Mutations in a minibinder designed against a Vibrio lipoprotein

Sequence of the target, a lipoprotein from Vibrio: MKKIATIAVLALTTLFAATTQAAKPEDMSNSALLECANASNARAAVPEHRAMFRHYLMAERGYTFSQLSSAETEFKAQGMDETKMEQFYKTECKEAGEYLYNIGY

Sequence of the starting binder: MEEVIRRIKKIRRLFKEAKTEEELKEVGHLVIAALVLLEKIDDPNKEEVALEIHKILDEVRKEILEVIRNQ

The two are predicted to dock like this:
Amino acid sequence: MKKIATIAVLALTTLFAATTQAAKPEDMSNSALLECANASNARAAVPEHRAMFRHYLMAERGYTFSQLSSAETEFKAQGMDETKMEQFYKTECKEAGEYLYNIGY
Amino acid sequence: MEEVIRRIKKIRRLFKEAKTEEELKEVGHLVIAALVLLEKIDDPNKEEVALEIHKILDEVRKEILEVIRNQ
Repeated sequence: MKKIATIAVLALTTLFAATTQAAKPEDMSNSALLECANASNARAAVPEHRAMFRHYLMAERGYTFSQLSSAETEFKAQGMDETKMEQFYKTECKEAGEYLYNIGY
Repeated sequence: MEEVIRRIKKIRRLFKEAKTEEELKEVGHLVIAALVLLEKIDDPNKEEVALEIHKILDEVRKEILEVIRNQ
């Protein structure tokens, strides 16, 4: 009779994969929404997505114009280059922006 | 800025006429397009006009939700 020591792999991957793929705005943190609003300034981004993320933050998360402006200044201070900003937008923000557009936000 | 203001007036008329979810969504898309245009304008009244447009969009969104609720 063989006793095989099986490596116990934590089954956390399915939970993490679900959280990283389901980018509905209602499931996103304020921080993530702010990053998407600011990353939607990327040259290849859909211009309407920036306006929609900013409006969602004001309407649903209680942000003021002043708070949005401050967050944008802090985002730009991070110095993310255009290529990284475009990649972040495409992977993290574009689907959420399209969702908002499709429901009339 | 004159173009943005003309778009706001058109949006207000279309909002009054919109009855269906689809019509209201189209109004909302026109509001967003006006915001995109406004972002490109350098004008001392930019923030005040942007706040007005955001208020209209909030009203349009609330009406969409009301229409959905009454189905």

All structures and outcomes described here were predicted by computation and have not been verified by measurement.

Design 1. Once V36L was introduced, the predicted interaction with the target weakened relative to the starting binder, which served as the initial reference. V36, in binder helix 2, had rested against target P47 and E48, whereas the leucine variant could not be placed reliably on the target. Leucine is longer than valine and may have crowded this spot.

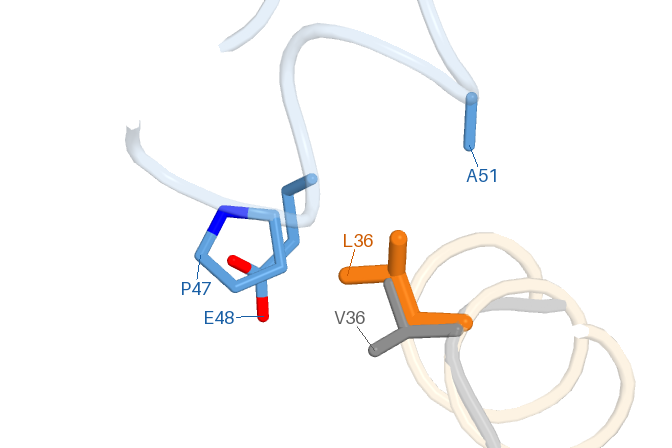
V36L overlaid on the reference pose, with the old side chain in gray, the new one in orange and target P47, E48 and A51 in blue. In every panel, a dashed line is a polar contact in that particular model; a bond that most other predictions lack is treated as absent in the text.

Design 2. Modelling of L57R indicated impaired binding. L57, in binder helix 3, had lain against target H55 and Y105, and with arginine there the binding mode became uncertain. A long, charged side chain was probably a poor substitute for a compact hydrophobic one beside these two rings.

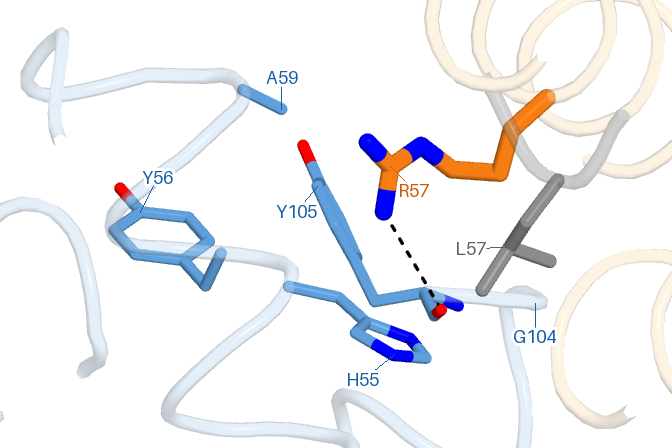
L57R with target H55, Y56, A59, G104 and Y105.

Design 3. For I64S, the prediction was that binding went up. I64, in binder helix 3, had touched target G104, while serine made no lasting contact, and binder K25 and R61 also stopped packing against target I103. These losses did not explain the gain, although a small polar residue may be easier to accommodate near the end of the target chain. This design became the reference.

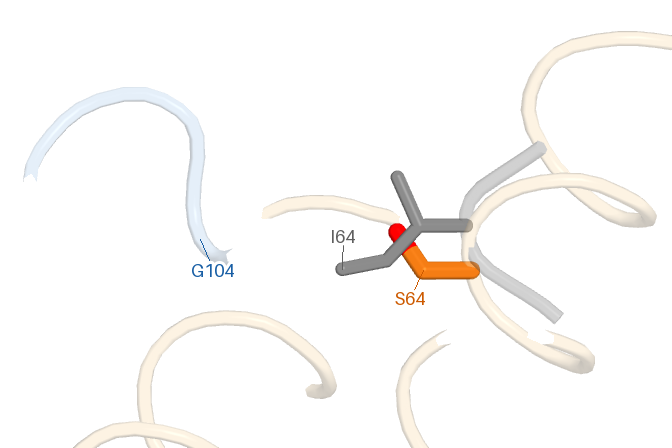
I64S beside target G104.

Design 4. The L57Y variant was predicted to engage the target less well. In the new reference, binder L57 lay against target H55, but tyrosine left the complex without a dependable arrangement. Its ring and hydroxyl may have needed more room than the site offered.

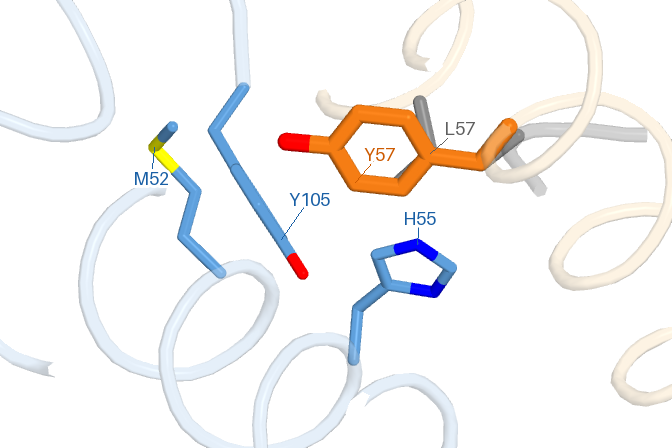
L57Y with target M52, H55 and Y105.

Design 5. Predicted affinity for L57K was severely compromised. Where leucine had met target H55, no contacts could be assigned to lysine because the binder's placement was unreliable. As with arginine, the result suggested that a flexible, positively charged side chain could not replace the nonpolar packing of leucine.

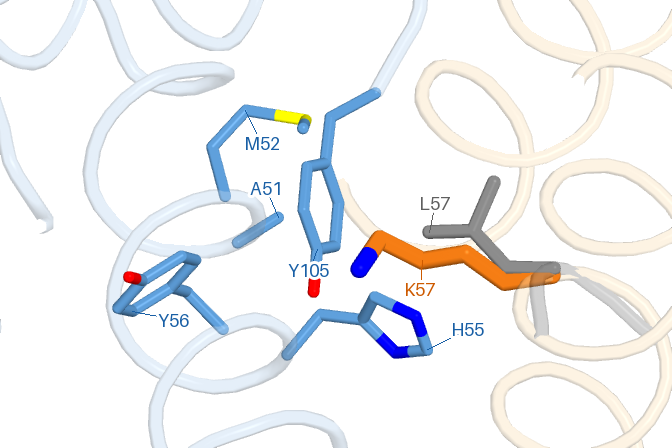
L57K overlaid on the reference pose, with target A51, M52, H55, Y56 and Y105.

Design 6. With R61K in place, the modelled interaction weakened. Both side chains at this position in binder helix 3 leaned on target Y105, and binder K25 gained packing against target N102, so the contacts gave no clear reason for the decline. Because the charge was conserved, the flat guanidinium group of arginine, with its greater capacity for hydrogen bonding, may have been what mattered.

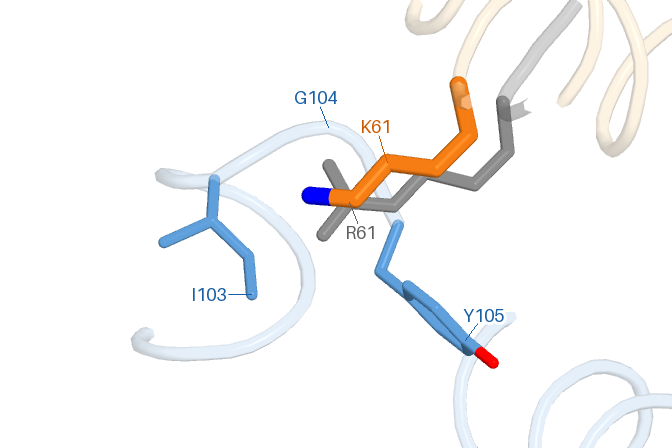
R61K with target I103, G104 and Y105.

Design 7. The model returned greatly impaired binding for L57Q. The complex in which binder L57 had met target H55 gave way to an ill-defined one. Glutamine is polar but neutral, so positive charge alone could not account for the losses at this position, which seemed to depend on both the shape and the hydrophobicity of leucine.

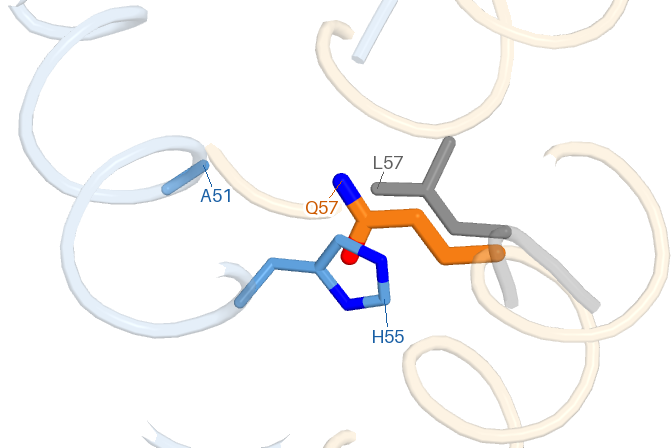
L57Q with target A51 and H55.

Design 8. For K40Q/V60I, computed binding was sharply down. Neither K40 in binder helix 2 nor V60 in binder helix 3 had made a persistent contact with the target, yet the double mutant had no trustworthy bound position. Removing a charge or enlarging a side chain might have disturbed the binder's own helices, but the two effects could not be separated.

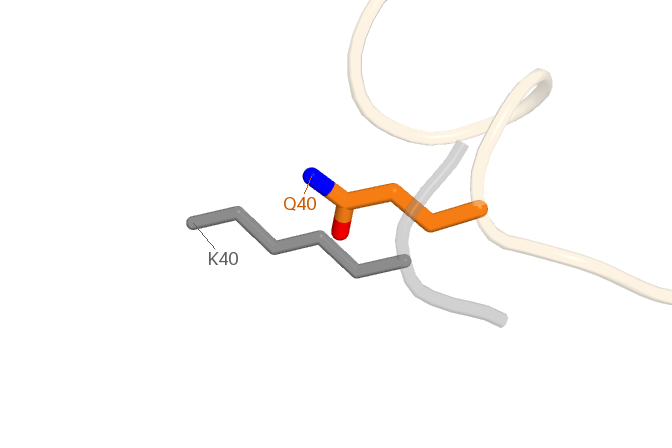
K40Q, with no target residue near enough to be shown.

Design 9. The E39D variant was expected to engage the target much more strongly. Aspartate, in binder helix 2, kept the salt bridge that glutamate had made with target R50, and binder E47 gained a hydrogen bond to target S66. Being shorter by one methylene group, aspartate may have formed the ion pair at a lower cost in flexibility, or let helix 3 settle more favorably. This design, carrying E39D/I64S, became the reference.

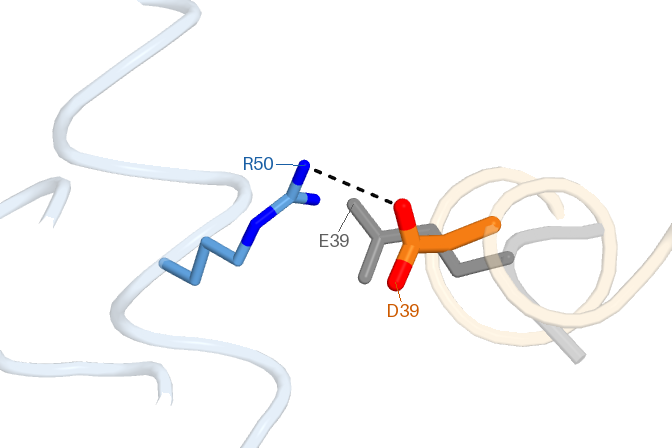
E39D beside target R50.

Design 10. Computed affinity for I32M/S64I was greatly reduced. In binder helix 2, methionine touched target E48, M52 and Y101, just as I32 had, and the restored I64 again met target G104. Binder L57 gained contact with target Y105, while binder E47 lost its hydrogen bond to target S66. The binder may have shifted unfavorably, but this design alone could not show which mutation was responsible.

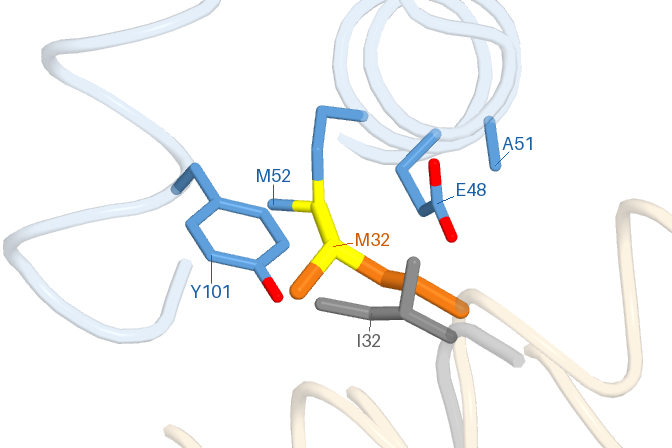
I32M with target E48, A51, M52 and Y101.

Design 11. Once G28M was introduced, the predicted interaction weakened substantially. G28, in binder helix 2, had made no stable contact with the target. Methionine reached target G104, and the hydrogen bond between binder E47 and target S66 disappeared. With the surrounding residues unchanged, the added bulk may have fitted only by displacing the binder.

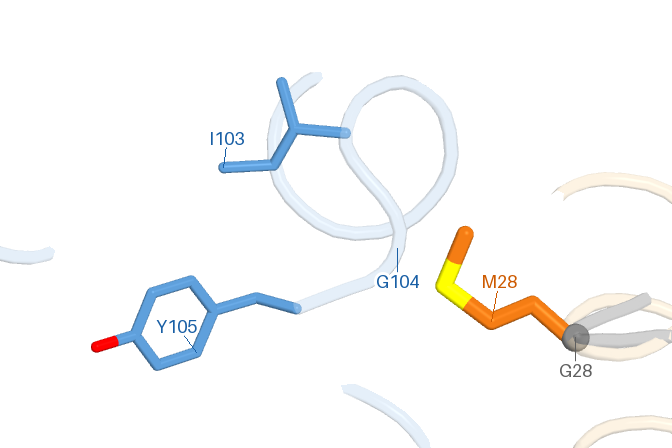
G28M with target I103, G104 and Y105.

Design 12. Modelling of I32M alone indicated severely impaired binding. Methionine retained the contacts of isoleucine with target E48, M52 and Y101 and added G104 and Y105, while binder L57 also reached target Y105. The wider reach brought no benefit, perhaps because the branched, less flexible isoleucine fitted this surface better. I32M was thus sufficient for a large loss, leaving the role of S64I in design 10 unresolved.

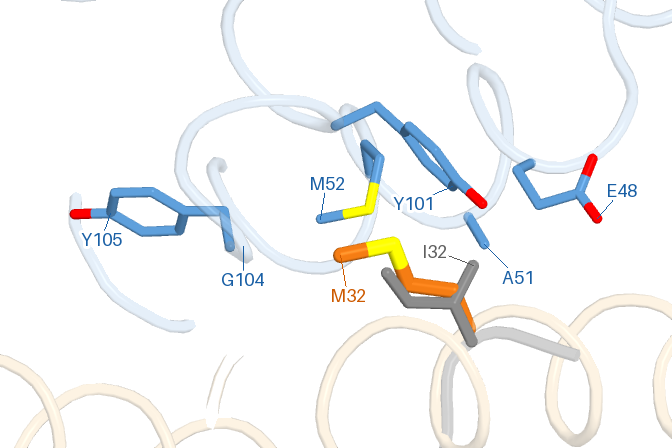
I32M with target E48, A51, M52, Y101, G104 and Y105.

Design 13. The prediction for L51K/L57R was a steep fall in binding. In binder helix 3, L51 had rested on target F65 and L57 on target H55, and replacing both with positive residues left no credible arrangement of the complex. Loss of hydrophobic packing was a plausible cause. L57R had already been unfavorable alone, however, so the contribution of L51K remained unknown.

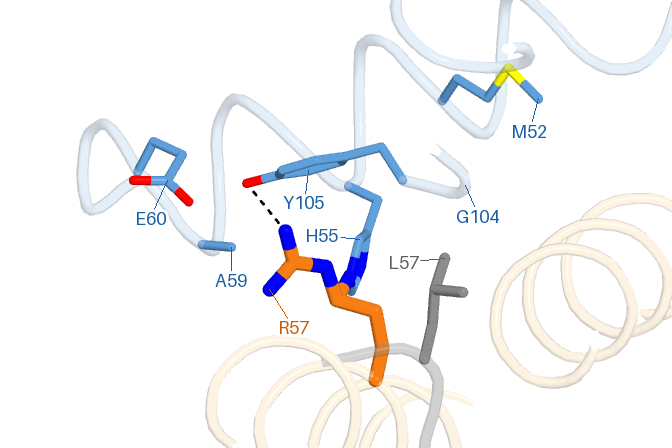
L57R with target M52, H55, A59, E60, G104 and Y105.

Design 14. The E47K variant's predicted engagement with the target dropped sharply. Like glutamate, lysine at this position in binder helix 3 lay against target F65 and hydrogen-bonded to target S66, and binder L57 gained contact with target Y105. These contacts did not account for the result. The charge reversal may have upset electrostatic interactions within the binder or across the interface.

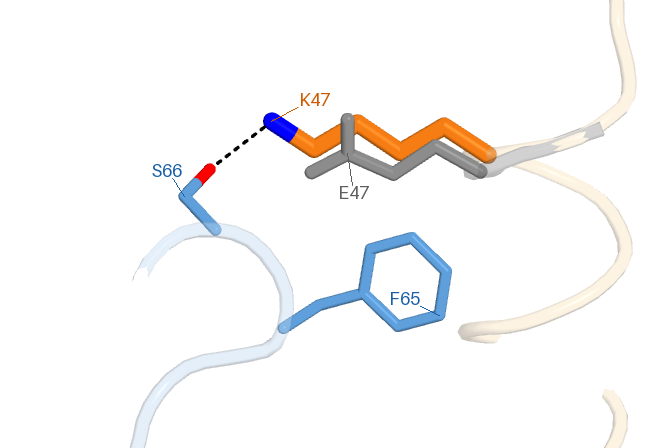
E47K with target F65 and S66.

Design 15. Expected affinity for V60P was heavily compromised. Binder V60 had no consistent contact with the target, but the proline variant could not be positioned with any certainty. Proline lacks the backbone amide hydrogen used in helical hydrogen bonds, so it probably distorted helix 3 between the binder's contact residues L57 and R61.

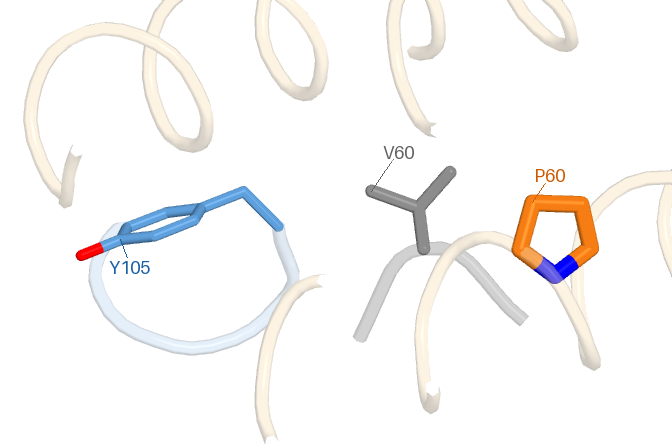
V60P overlaid on the reference pose, with target Y105.

Design 16. With L57F introduced, the modelled interaction became much weaker. Binder L57 had touched only target H55, whereas phenylalanine reached target M52 and Y105 as well. Together with the tyrosine result, this suggested that an aromatic ring was too bulky or too rigid here, and that hydrophobicity alone was not enough.

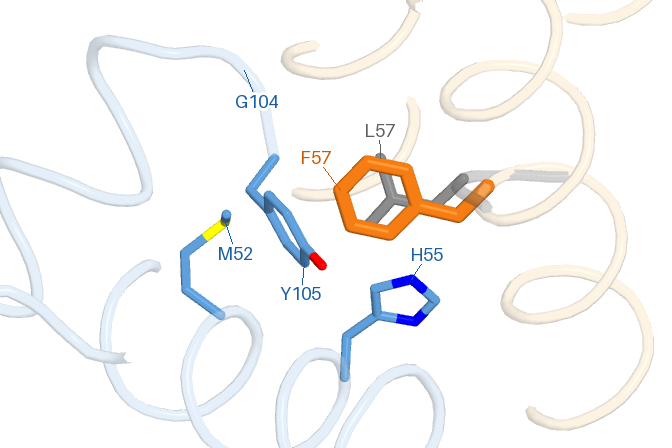
L57F with target M52, H55, G104 and Y105.

Design 17. The model returned improved binding for G28M/V31A. Where binder G28 had lacked a steady partner, methionine now packed against target M52, rather than G104 as in design 11, and the hydrogen bond from binder E47 to target S66 survived. Position 31, also in binder helix 2, made no lasting target contact as either valine or alanine. It lies about one helical turn from position 28, so the smaller alanine may have made room for methionine to reach a hydrophobic partner. V31A reversed the effect of G28M but was not tested alone. The pair was carried forward in the new reference.

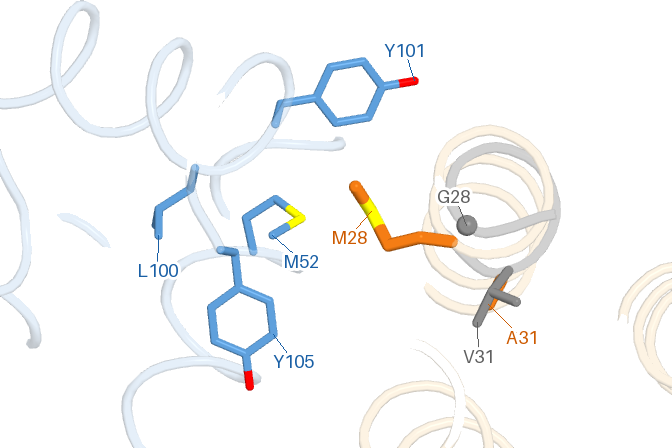
G28M/V31A with target M52, L100, Y101 and Y105.

Design 18. For H29S, predicted binding was far lower. H29, in binder helix 2, had packed against target Y101 and hydrogen-bonded to its backbone, while the serine variant had no well-defined binding mode. Serine can form hydrogen bonds, but it was probably too short to reach that backbone and offered no ring to lay against the tyrosine.

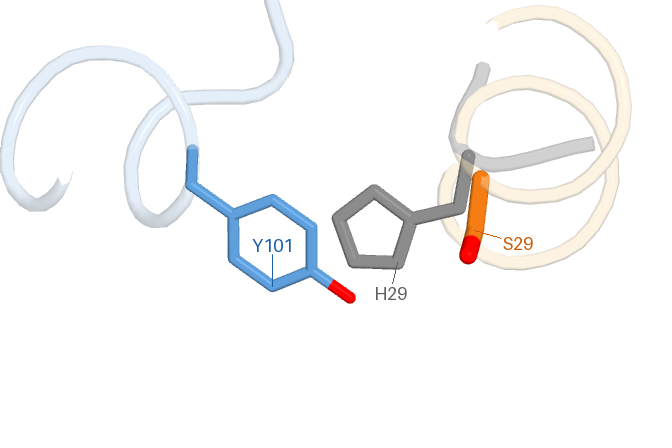
H29S beside target Y101.

The best binder overall was design 17, which carried G28M/V31A/E39D/I64S. It was predicted to bind much better than the starting binder, and its interface was modelled with confidence.

Sequence of the final binder: MEEVIRRIKKIRRLFKEAKTEEELKEVMHLAIAALVLLDKIDDPNKEEVALEIHKILDEVRKESLEVIRNQ

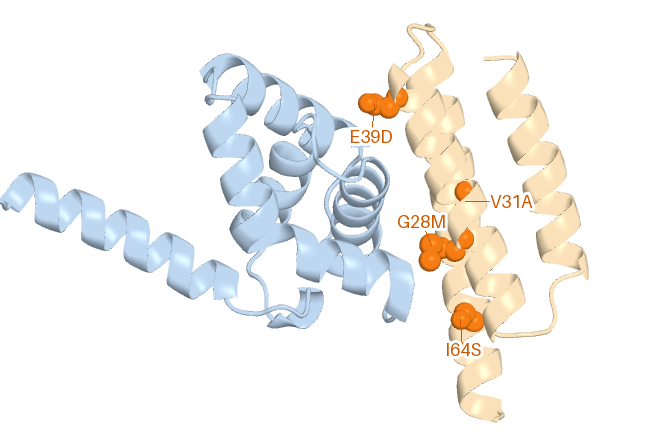
The final complex, with the target in pale blue, the binder in pale orange and the side chains that differ from the start as orange spheres.

Against this target, the predictions favored two binder helices presenting closely fitted hydrophobic side chains, flanked by polar contacts. On helix 2, I32 covered target E48, A51 and M52, L35 met target A51, and V36 met target P47 and E48. Methionine at binder position 28 added packing on target M52, but helped only alongside alanine at position 31. At one end of this patch, aspartate was preferred to glutamate at binder position 39 for the salt bridge to target R50. At the other, binder H29 supplied both a ring and a hydrogen bond for target Y101, and binder K25 bonded to the backbone of target N102.

On helix 3, the predictions favored leucine at position 57 against target H55, glutamate at position 47 beside target F65 and S66, and serine over isoleucine at position 64. Arginine was preferred at position 61, where in the final complex it formed a salt bridge with target E60 and met both the side chain and backbone of target Y105. Binder A50 and L51 rested on target F65, and binder H54 engaged target H55 and M58, although these three, like binder K25 and L35, were never varied individually.

The changes to avoid in the binder, according to the predictions, were charged, polar or aromatic replacements for L57, longer side chains at positions 32 and 36, lysine at 47 or 61, serine at 29, and proline within helix 3. Reaching more target residues did not by itself improve predicted binding, which appeared to depend more on how well each side chain fitted among its neighbors.